Researcher: The target is inositol-phosphate phosphatase, with the sequence MDMVQLEEEGIGYRDLSKALVLTEIGPKRDPATLKLFLSNMERLLHAKAHGVRVIGSSTLALCHLASGAADAYYQFGLHCWDLAAATVIIREAGGIVMDTSGGPLDLMSCRVVAAGTREMATLIARALQTINYGRDDEK

The starting antibody Fv, numbered sequentially along each chain, is VH: EVKLVESGGDLVKPGGSLKLSCAASGFTVEDSAMSWVRQTPDKRLEWVATILSEDGKTYYPDSVKGRFTISRDNAKNTLYLQIDSLKSEDTAIYFCARIELRYSFAYWGQGTSVTVSS VL: DIVMTQSPATLSVTPGDRVSLSCRASQTISNFLHWYQQKSHESPRLLIKFASRLLSGIPSRFSGSGSGSDFTLSINSVEPEDVGVYYCQNVITRPLTFGGGTKLEIK

Backbone model:
Amino acid sequence: MDMVQLEEEGIGYRDLSKALVLTEIGPKRDPATLKLFLSNMERLLHAKAHGVRVIGSSTLALCHLASGAADAYYQFGLHCWDLAAATVIIREAGGIVMDTSGGPLDLMSCRVVAAGTREMATLIARALQTINYGRDDEK
Amino acid sequence: EVKLVESGGDLVKPGGSLKLSCAASGFTVEDSAMSWVRQTPDKRLEWVATILSEDGKTYYPDSVKGRFTISRDNAKNTLYLQIDSLKSEDTAIYFCARIELRYSFAYWGQGTSVTVSS
Amino acid sequence: DIVMTQSPATLSVTPGDRVSLSCRASQTISNFLHWYQQKSHESPRLLIKFASRLLSGIPSRFSGSGSGSDFTLSINSVEPEDVGVYYCQNVITRPLTFGGGTKLEIK
């Protein structure tokens, strides 16, 4: 279900309007992966995000989210040790972390959505296309 | 459509115990950080417990630590506060609240009244 | 523990007045402060997050300002439905502490 359909159905979900969304470029830089990364930024802008910003540091991005300077964060290609750290930072601040599919967080999946509410995190997850980085528990 | 309904408040004697409940609807209680906040008769607000989403870590101020226990039953979608060794200063209206980021209490129940009197 | 001191304790005004409610933290808390309104016989209602971020659905006559240790909630033109008690809340560190409240009433 795309974001336009959610708005048209009038089911009580708000769009991303006014949301500042943070992300980081993952380690894969091949043309196909970069195209997916850029497509995800475009999808969020079409869903009426205020902006999608790359700061250059996942730690700084998570600090911005935790301090109210941004509304959501997502990333593909984040290793399990950084994912565990993100979980602590956001959950200790009373926030939500989930898989980019909208399901429960999987520490080995190398992907995450974080936000201040489940509703915002779910809207982000529904807008994203998966970028496959594999799993940290596989060789 | 988030809704929180507290119950279990009562008149109890000092040293007694009480278990408060907060029935949640419109969201899954496990998916949010949740808190209890009390309002004493002088209208002051005091945070008394938090339980974090999923992993269930809990936090308490020193004034109630060791006497109060926050918990949840995910099957019943209900938050609890067990209050033991009750003192007269625990007299208050107890609210459950759903936390948004940085401990913003965006949703509150209507409260349940606890009176500790000899 | 961070002590939140609100002043005045009571503020009596005429509808249409512009008012300011003060909240002072005993140590710097950056912008980690929220404001609540509680009307008679109601639960608190979140108005403002992070000192200045007005929640959706809250009238634009409300605003918040300040950073560090001194914070202000302002109401441009008070309306009768604004009667109630206003609380500030420290959220930089636990314990999460509230100010004692400012009661706003109509003359």

Modeller: All structures and outcomes here are computed predictions, and none has been checked by experiment.

Researcher: Does L:R53K, in the light chain, strengthen or weaken the complex?

Modeller: It is predicted to do neither, so the starting design remains the template. L:Arg53, in CDR-L2, forms a salt bridge with Asp71 in a target loop, and lysine keeps it. Either positive side chain appears to serve.

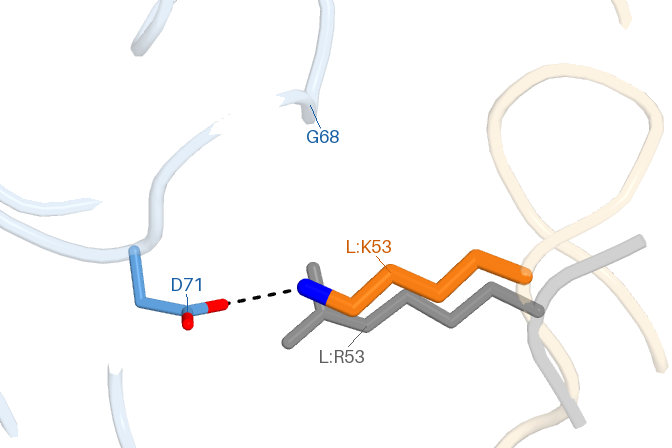
L:R53K near target Gly68 and Asp71, with the old side chain gray, the new one orange and target residues blue. Only one of the repeated predictions is pictured each time, with dashes for its possible hydrogen bonds; the text follows the consensus of the predictions, so the two can differ.

Researcher: Does the heavy-chain variant H:S32V hold onto the target as well as before?

Modeller: Yes, about as well in the prediction, and the template is unchanged. H:Ser32, in CDR-H1, only grazes Ile96 on a target strand. Valine is more hydrophobic, but here it makes no closer contact.

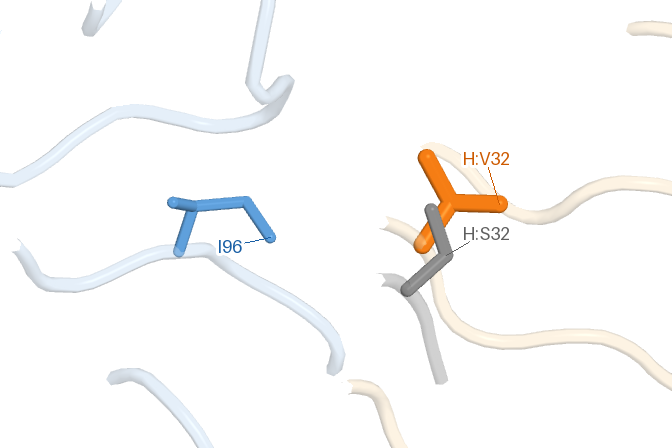
H:S32V beside target Ile96.

Researcher: Does L:R94E represent an improvement in binding?

Modeller: No, it is a large predicted regression and is dropped. L:Arg94, in CDR-L3, forms a salt bridge with Glu92 on a target helix. With glutamate there, the antibody cannot be placed reliably on the target. The likely cause is that reversing the charge turns an attraction into a repulsion.

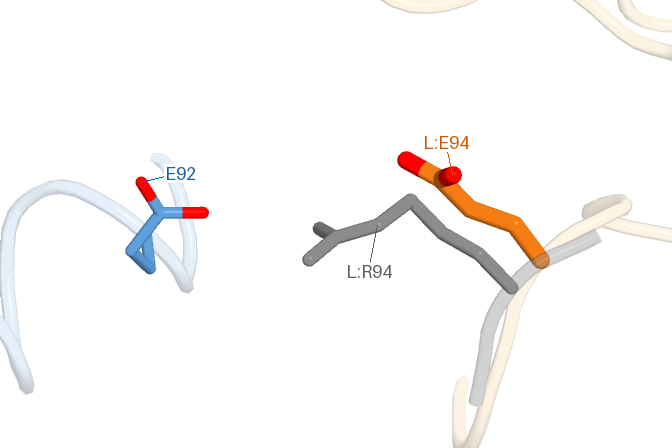
L:R94E with target Glu92.

Researcher: How does H:E54Y alter the interaction?

Modeller: The predicted interaction is enhanced, and this variant becomes the template. H:Glu54, in CDR-H2, has a salt bridge with target Arg91. Tyrosine gives that up, lies against Arg91 instead and hydrogen-bonds to target Arg118. An exposed salt bridge can be worth little because both charges already interact well with water, so a neutral residue may simply suit this spot better. The contacts alone do not establish the cause.

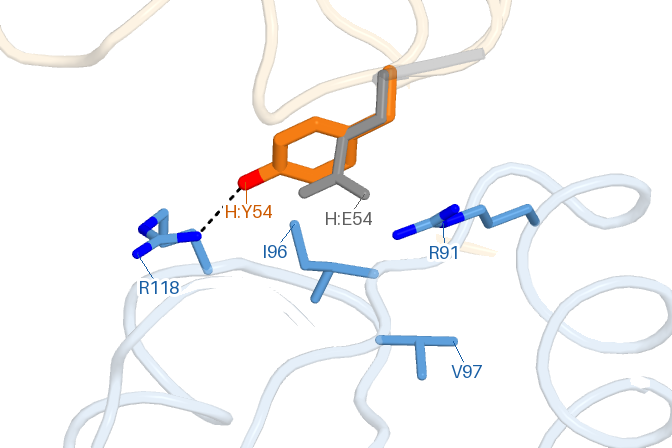
H:E54Y among target Arg91, Ile96, Val97 and Arg118.

Researcher: What would you expect H:L101T to do to the strength of binding?

Modeller: Probably weaken it greatly, so leucine stays. H:Leu101, in CDR-H3, nestles against the target's helical residues Leu65, Ala66 and Ala93 and its loop residue Gly116, with which it also shares a backbone hydrogen bond. The threonine variant has no dependable modelled binding position. Being shorter and partly polar, threonine presumably cannot fill this nonpolar hollow.

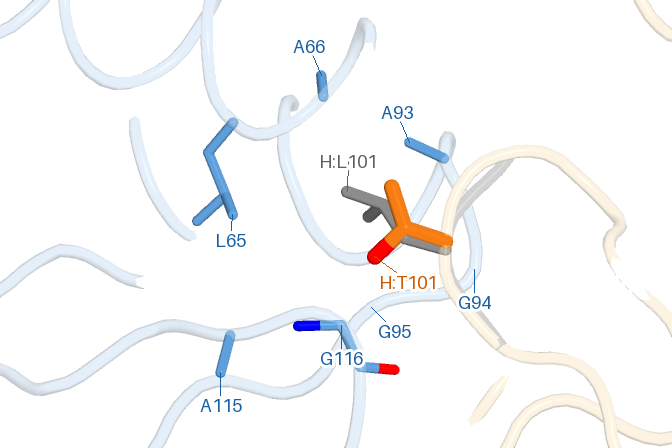
H:L101T near target Leu65, Ala66, Ala93 and Gly116.

Researcher: In short, what is the expected effect of H:L101D?

Modeller: It is expected to diminish binding sharply, and the template keeps leucine. Again the placement of the antibody becomes uncertain, so there are no new contacts to trust. Aspartate branches much as leucine does, but putting its charge against target Leu65, Ala66 and Ala93 would mean shedding water with little in return. That suggests shape alone is not enough here.

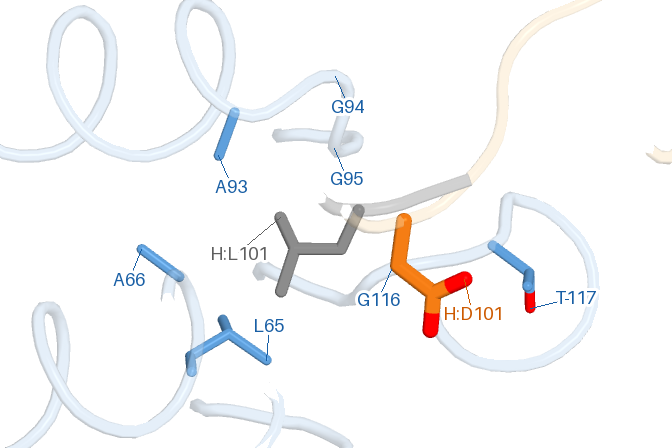
H:L101D near target Leu65, Ala66, Ala93 and Gly116.

Researcher: Does H:Y54I strengthen or weaken the complex?

Modeller: Neither, by the prediction, so tyrosine remains. Isoleucine still rests against target Arg91 but cannot make the hydrogen bond to Arg118. Next door, H:Ser53 gains a hydrogen bond to the backbone of target Gly95. Either that compensates, or the ring and its hydroxyl contribute little to begin with.

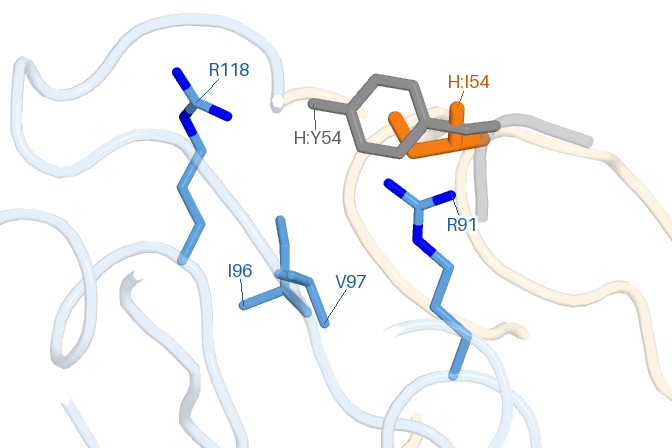
H:Y54I among target Arg91, Ile96, Val97 and Arg118.

Researcher: Does the H:L101Y variant still hold on as well?

Modeller: No, it is predicted to hold on less well and is set aside. Tyrosine keeps contact with target Ala66 and Ala93, reaches Ile90 and hydrogen-bonds to the Ala66 backbone. L:Asn31 also gains a hydrogen bond to the backbone of target Ser67. However, leucine's contacts with Leu65 and Gly116 disappear, including the backbone hydrogen bond. The larger ring seems to fit the hollow less well, despite the new bonds.

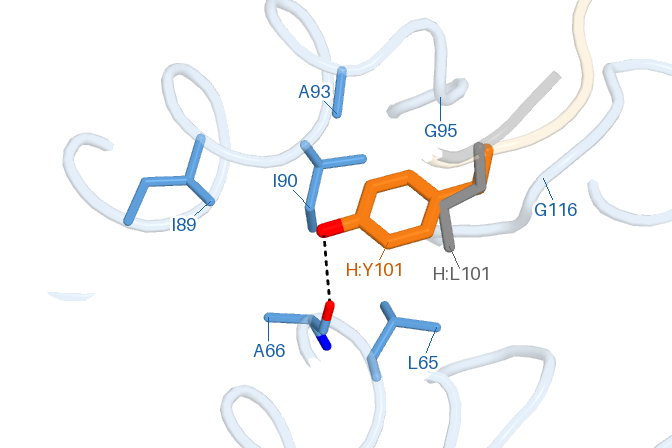
H:L101Y among target Leu65, Ala66, Ile90, Ala93 and Gly116.

Researcher: Is H:I99V an improvement in binding?

Modeller: Yes, a predicted improvement, and it joins H:E54Y in the template. This CDR-H3 position only brushes target Gly94, whether it holds isoleucine or valine. The gains are further along the loop: H:Leu101 adds a backbone hydrogen bond with Gly94, and H:Arg102 now leans on target Ala66. Removing one carbon may let the loop settle more closely onto the target.

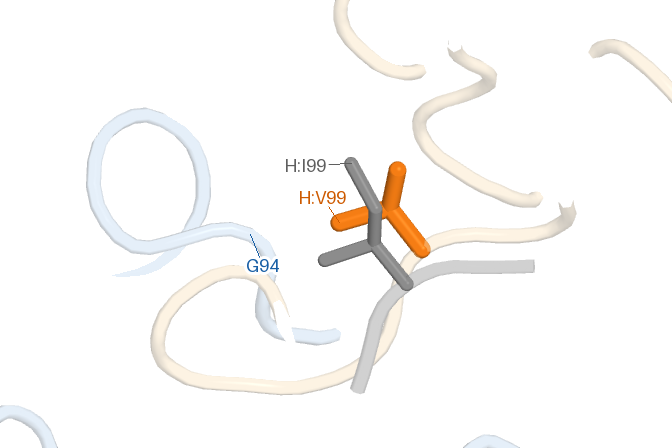
H:I99V beside target Gly94.

Researcher: How does H:Y54G alter the interaction?

Modeller: It leaves the predicted interaction essentially unaltered, and is not carried forward. In this template, H:Tyr54 lies against target Arg91 without the hydrogen bond to Arg118. Glycine hardly reaches Arg91, and H:Leu101 loses its backbone bond with target Gly94. The contacts do not explain why these losses cost so little. Since isoleucine and glycine each match tyrosine, the earlier gain may owe more to removing glutamate than to adding a ring.

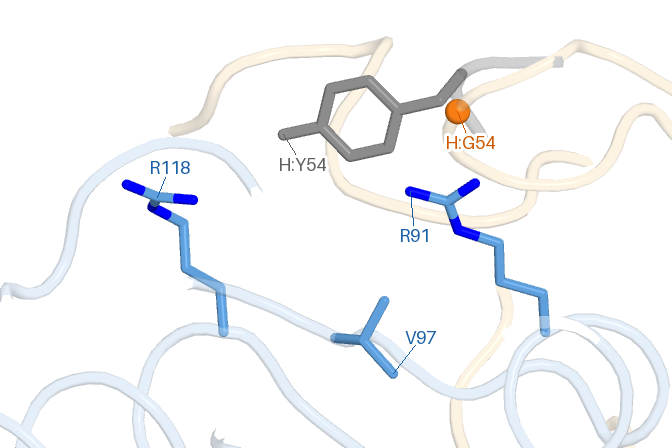
H:Y54G near target Arg91, Val97 and Arg118.

Researcher: What would you expect L:F32S to do to the strength of binding?

Modeller: Probably little or nothing, and the template keeps phenylalanine. L:Phe32, in CDR-L1, sits against target Ser67, whereas serine makes no lasting contact with the target. A ring resting on a small polar residue may bury too little nonpolar surface to matter.

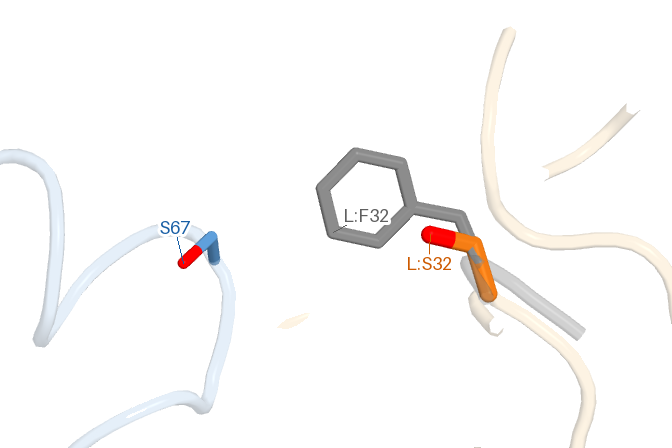
L:F32S beside target Ser67.

Researcher: What is the expected effect of H:L101Y now that the template has H:Val99?

Modeller: It is again expected to diminish binding, so leucine stays. This time tyrosine preserves the contact and backbone bond with target Gly116. As before, it touches Ala66, Ile90 and Ala93 and bonds to the Ala66 backbone, while L:Asn31 bonds to the Ser67 backbone. But the Leu65 contact and the Gly94 backbone bond are lost, and H:Arg102 shifts from target Ala66 to Ala93. Both tyrosine variants lose Leu65, which suggests that this hydrophobic contact matters.

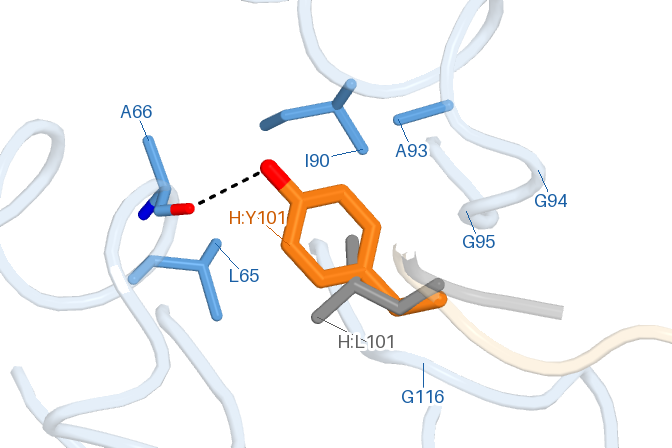
H:L101Y among target Leu65, Ala66, Ile90, Ala93, Gly94 and Gly116.

Researcher: Does H:Y59V strengthen or weaken the complex?

Modeller: It weakens the modelled complex and is not kept. H:Tyr59, in CDR-H2, hydrogen-bonds to target Glu92. Valine is much shorter, has no hydroxyl and makes no persistent contact with the target. Together with L:R94E, this suggests that Glu92 needs partners able to reach it and donate hydrogen bonds.

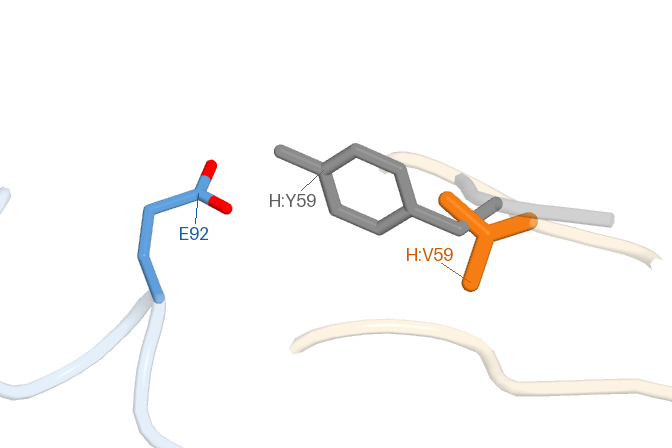
H:Y59V with target Glu92.

Researcher: On the current template, does the H:S32V variant hold on as well as before?

Modeller: Yes, and it is predicted to hold on even better, so it becomes the template. Serine still only skims target Ile96, but valine now fits against it, pairing two hydrophobic side chains. The same substitution made no difference on the starting design. H:E54Y and H:I99V have been added since then and may have brought CDR-H1 within reach, though these variants do not separate their roles.

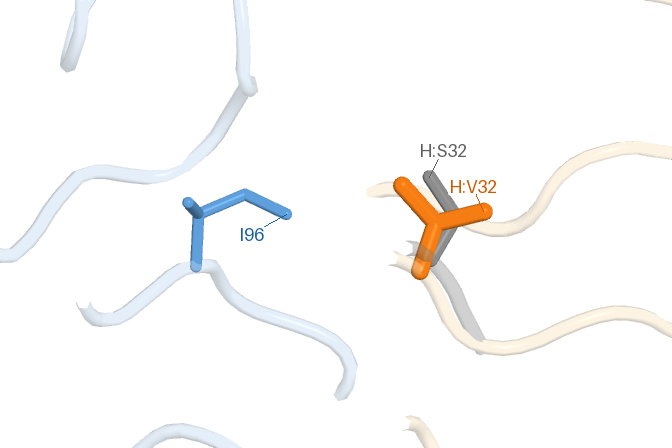
H:S32V beside target Ile96.

Researcher: Does L:R53K improve binding on this template?

Modeller: No, predicted binding is neither better nor worse, and arginine stays. L:Arg53 now hydrogen-bonds to the backbone of target Gly68 in place of the salt bridge with Asp71, and lysine does the same. The two side chains seem interchangeable with either partner.

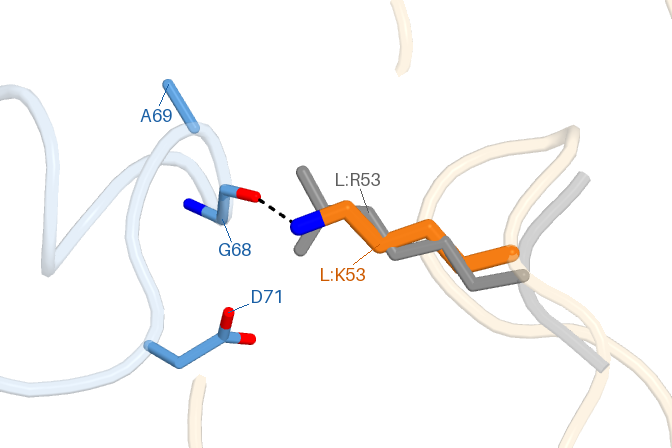
L:R53K near target Gly68, Ala69 and Asp71.

Researcher: Which design is best overall?

Modeller: The one carrying H:S32V, H:E54Y and H:I99V. It is predicted to bind far better than the starting design, and its interface is modelled with confidence. Its sequence is VH: EVKLVESGGDLVKPGGSLKLSCAASGFTVEDVAMSWVRQTPDKRLEWVATILSYDGKTYYPDSVKGRFTISRDNAKNTLYLQIDSLKSEDTAIYFCARVELRYSFAYWGQGTSVTVSS VL: DIVMTQSPATLSVTPGDRVSLSCRASQTISNFLHWYQQKSHESPRLLIKFASRLLSGIPSRFSGSGSGSDFTLSINSVEPEDVGVYYCQNVITRPLTFGGGTKLEIK

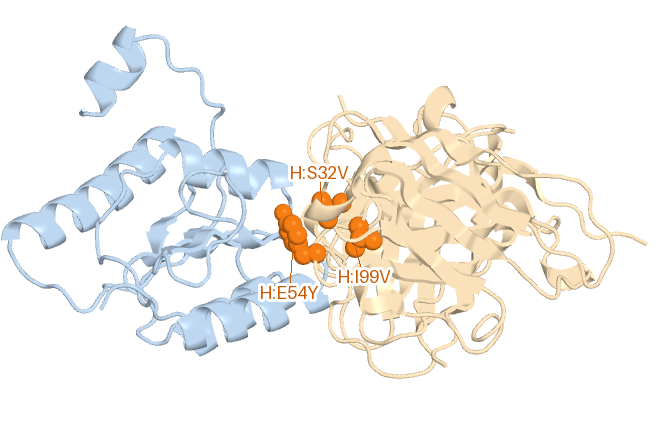
The whole final complex, with the target pale blue, the binder pale orange and side chains that differ from the start as orange spheres.

Researcher: What does this target want from a binder?

Modeller: The predictions favor a medium-sized hydrophobic side chain at H:101, where leucine fits against target Leu65, Ala66 and Ala93. The CDR-H3 backbone hydrogen-bonds to target Ala93, Gly94 and Gly116, apparently helped by valine at H:99. Once the other two substitutions are present, valine is also favored at H:32, against target Ile96.

Target Glu92 appears to want hydrogen-bond donors and positive charge. In the final model, H:Tyr59 and H:Lys57 engage its side chain and H:Tyr103 bonds to its backbone, although the original salt bridge from L:Arg94 is no longer seen. H:Asp31 and H:Arg98 form salt bridges with target Arg118 and Glu119 respectively, but no variant tests their importance.

Other positions look more tolerant: H:54 accepts tyrosine, isoleucine or glycine, L:53 takes arginine or lysine, and L:32 can lose its ring. The predictions argue against glutamate at H:54, against shortening H:Tyr59 to valine and against the bulk of tyrosine at H:101. They argue most strongly against a small polar or acidic residue at H:101 and a negative charge at L:94.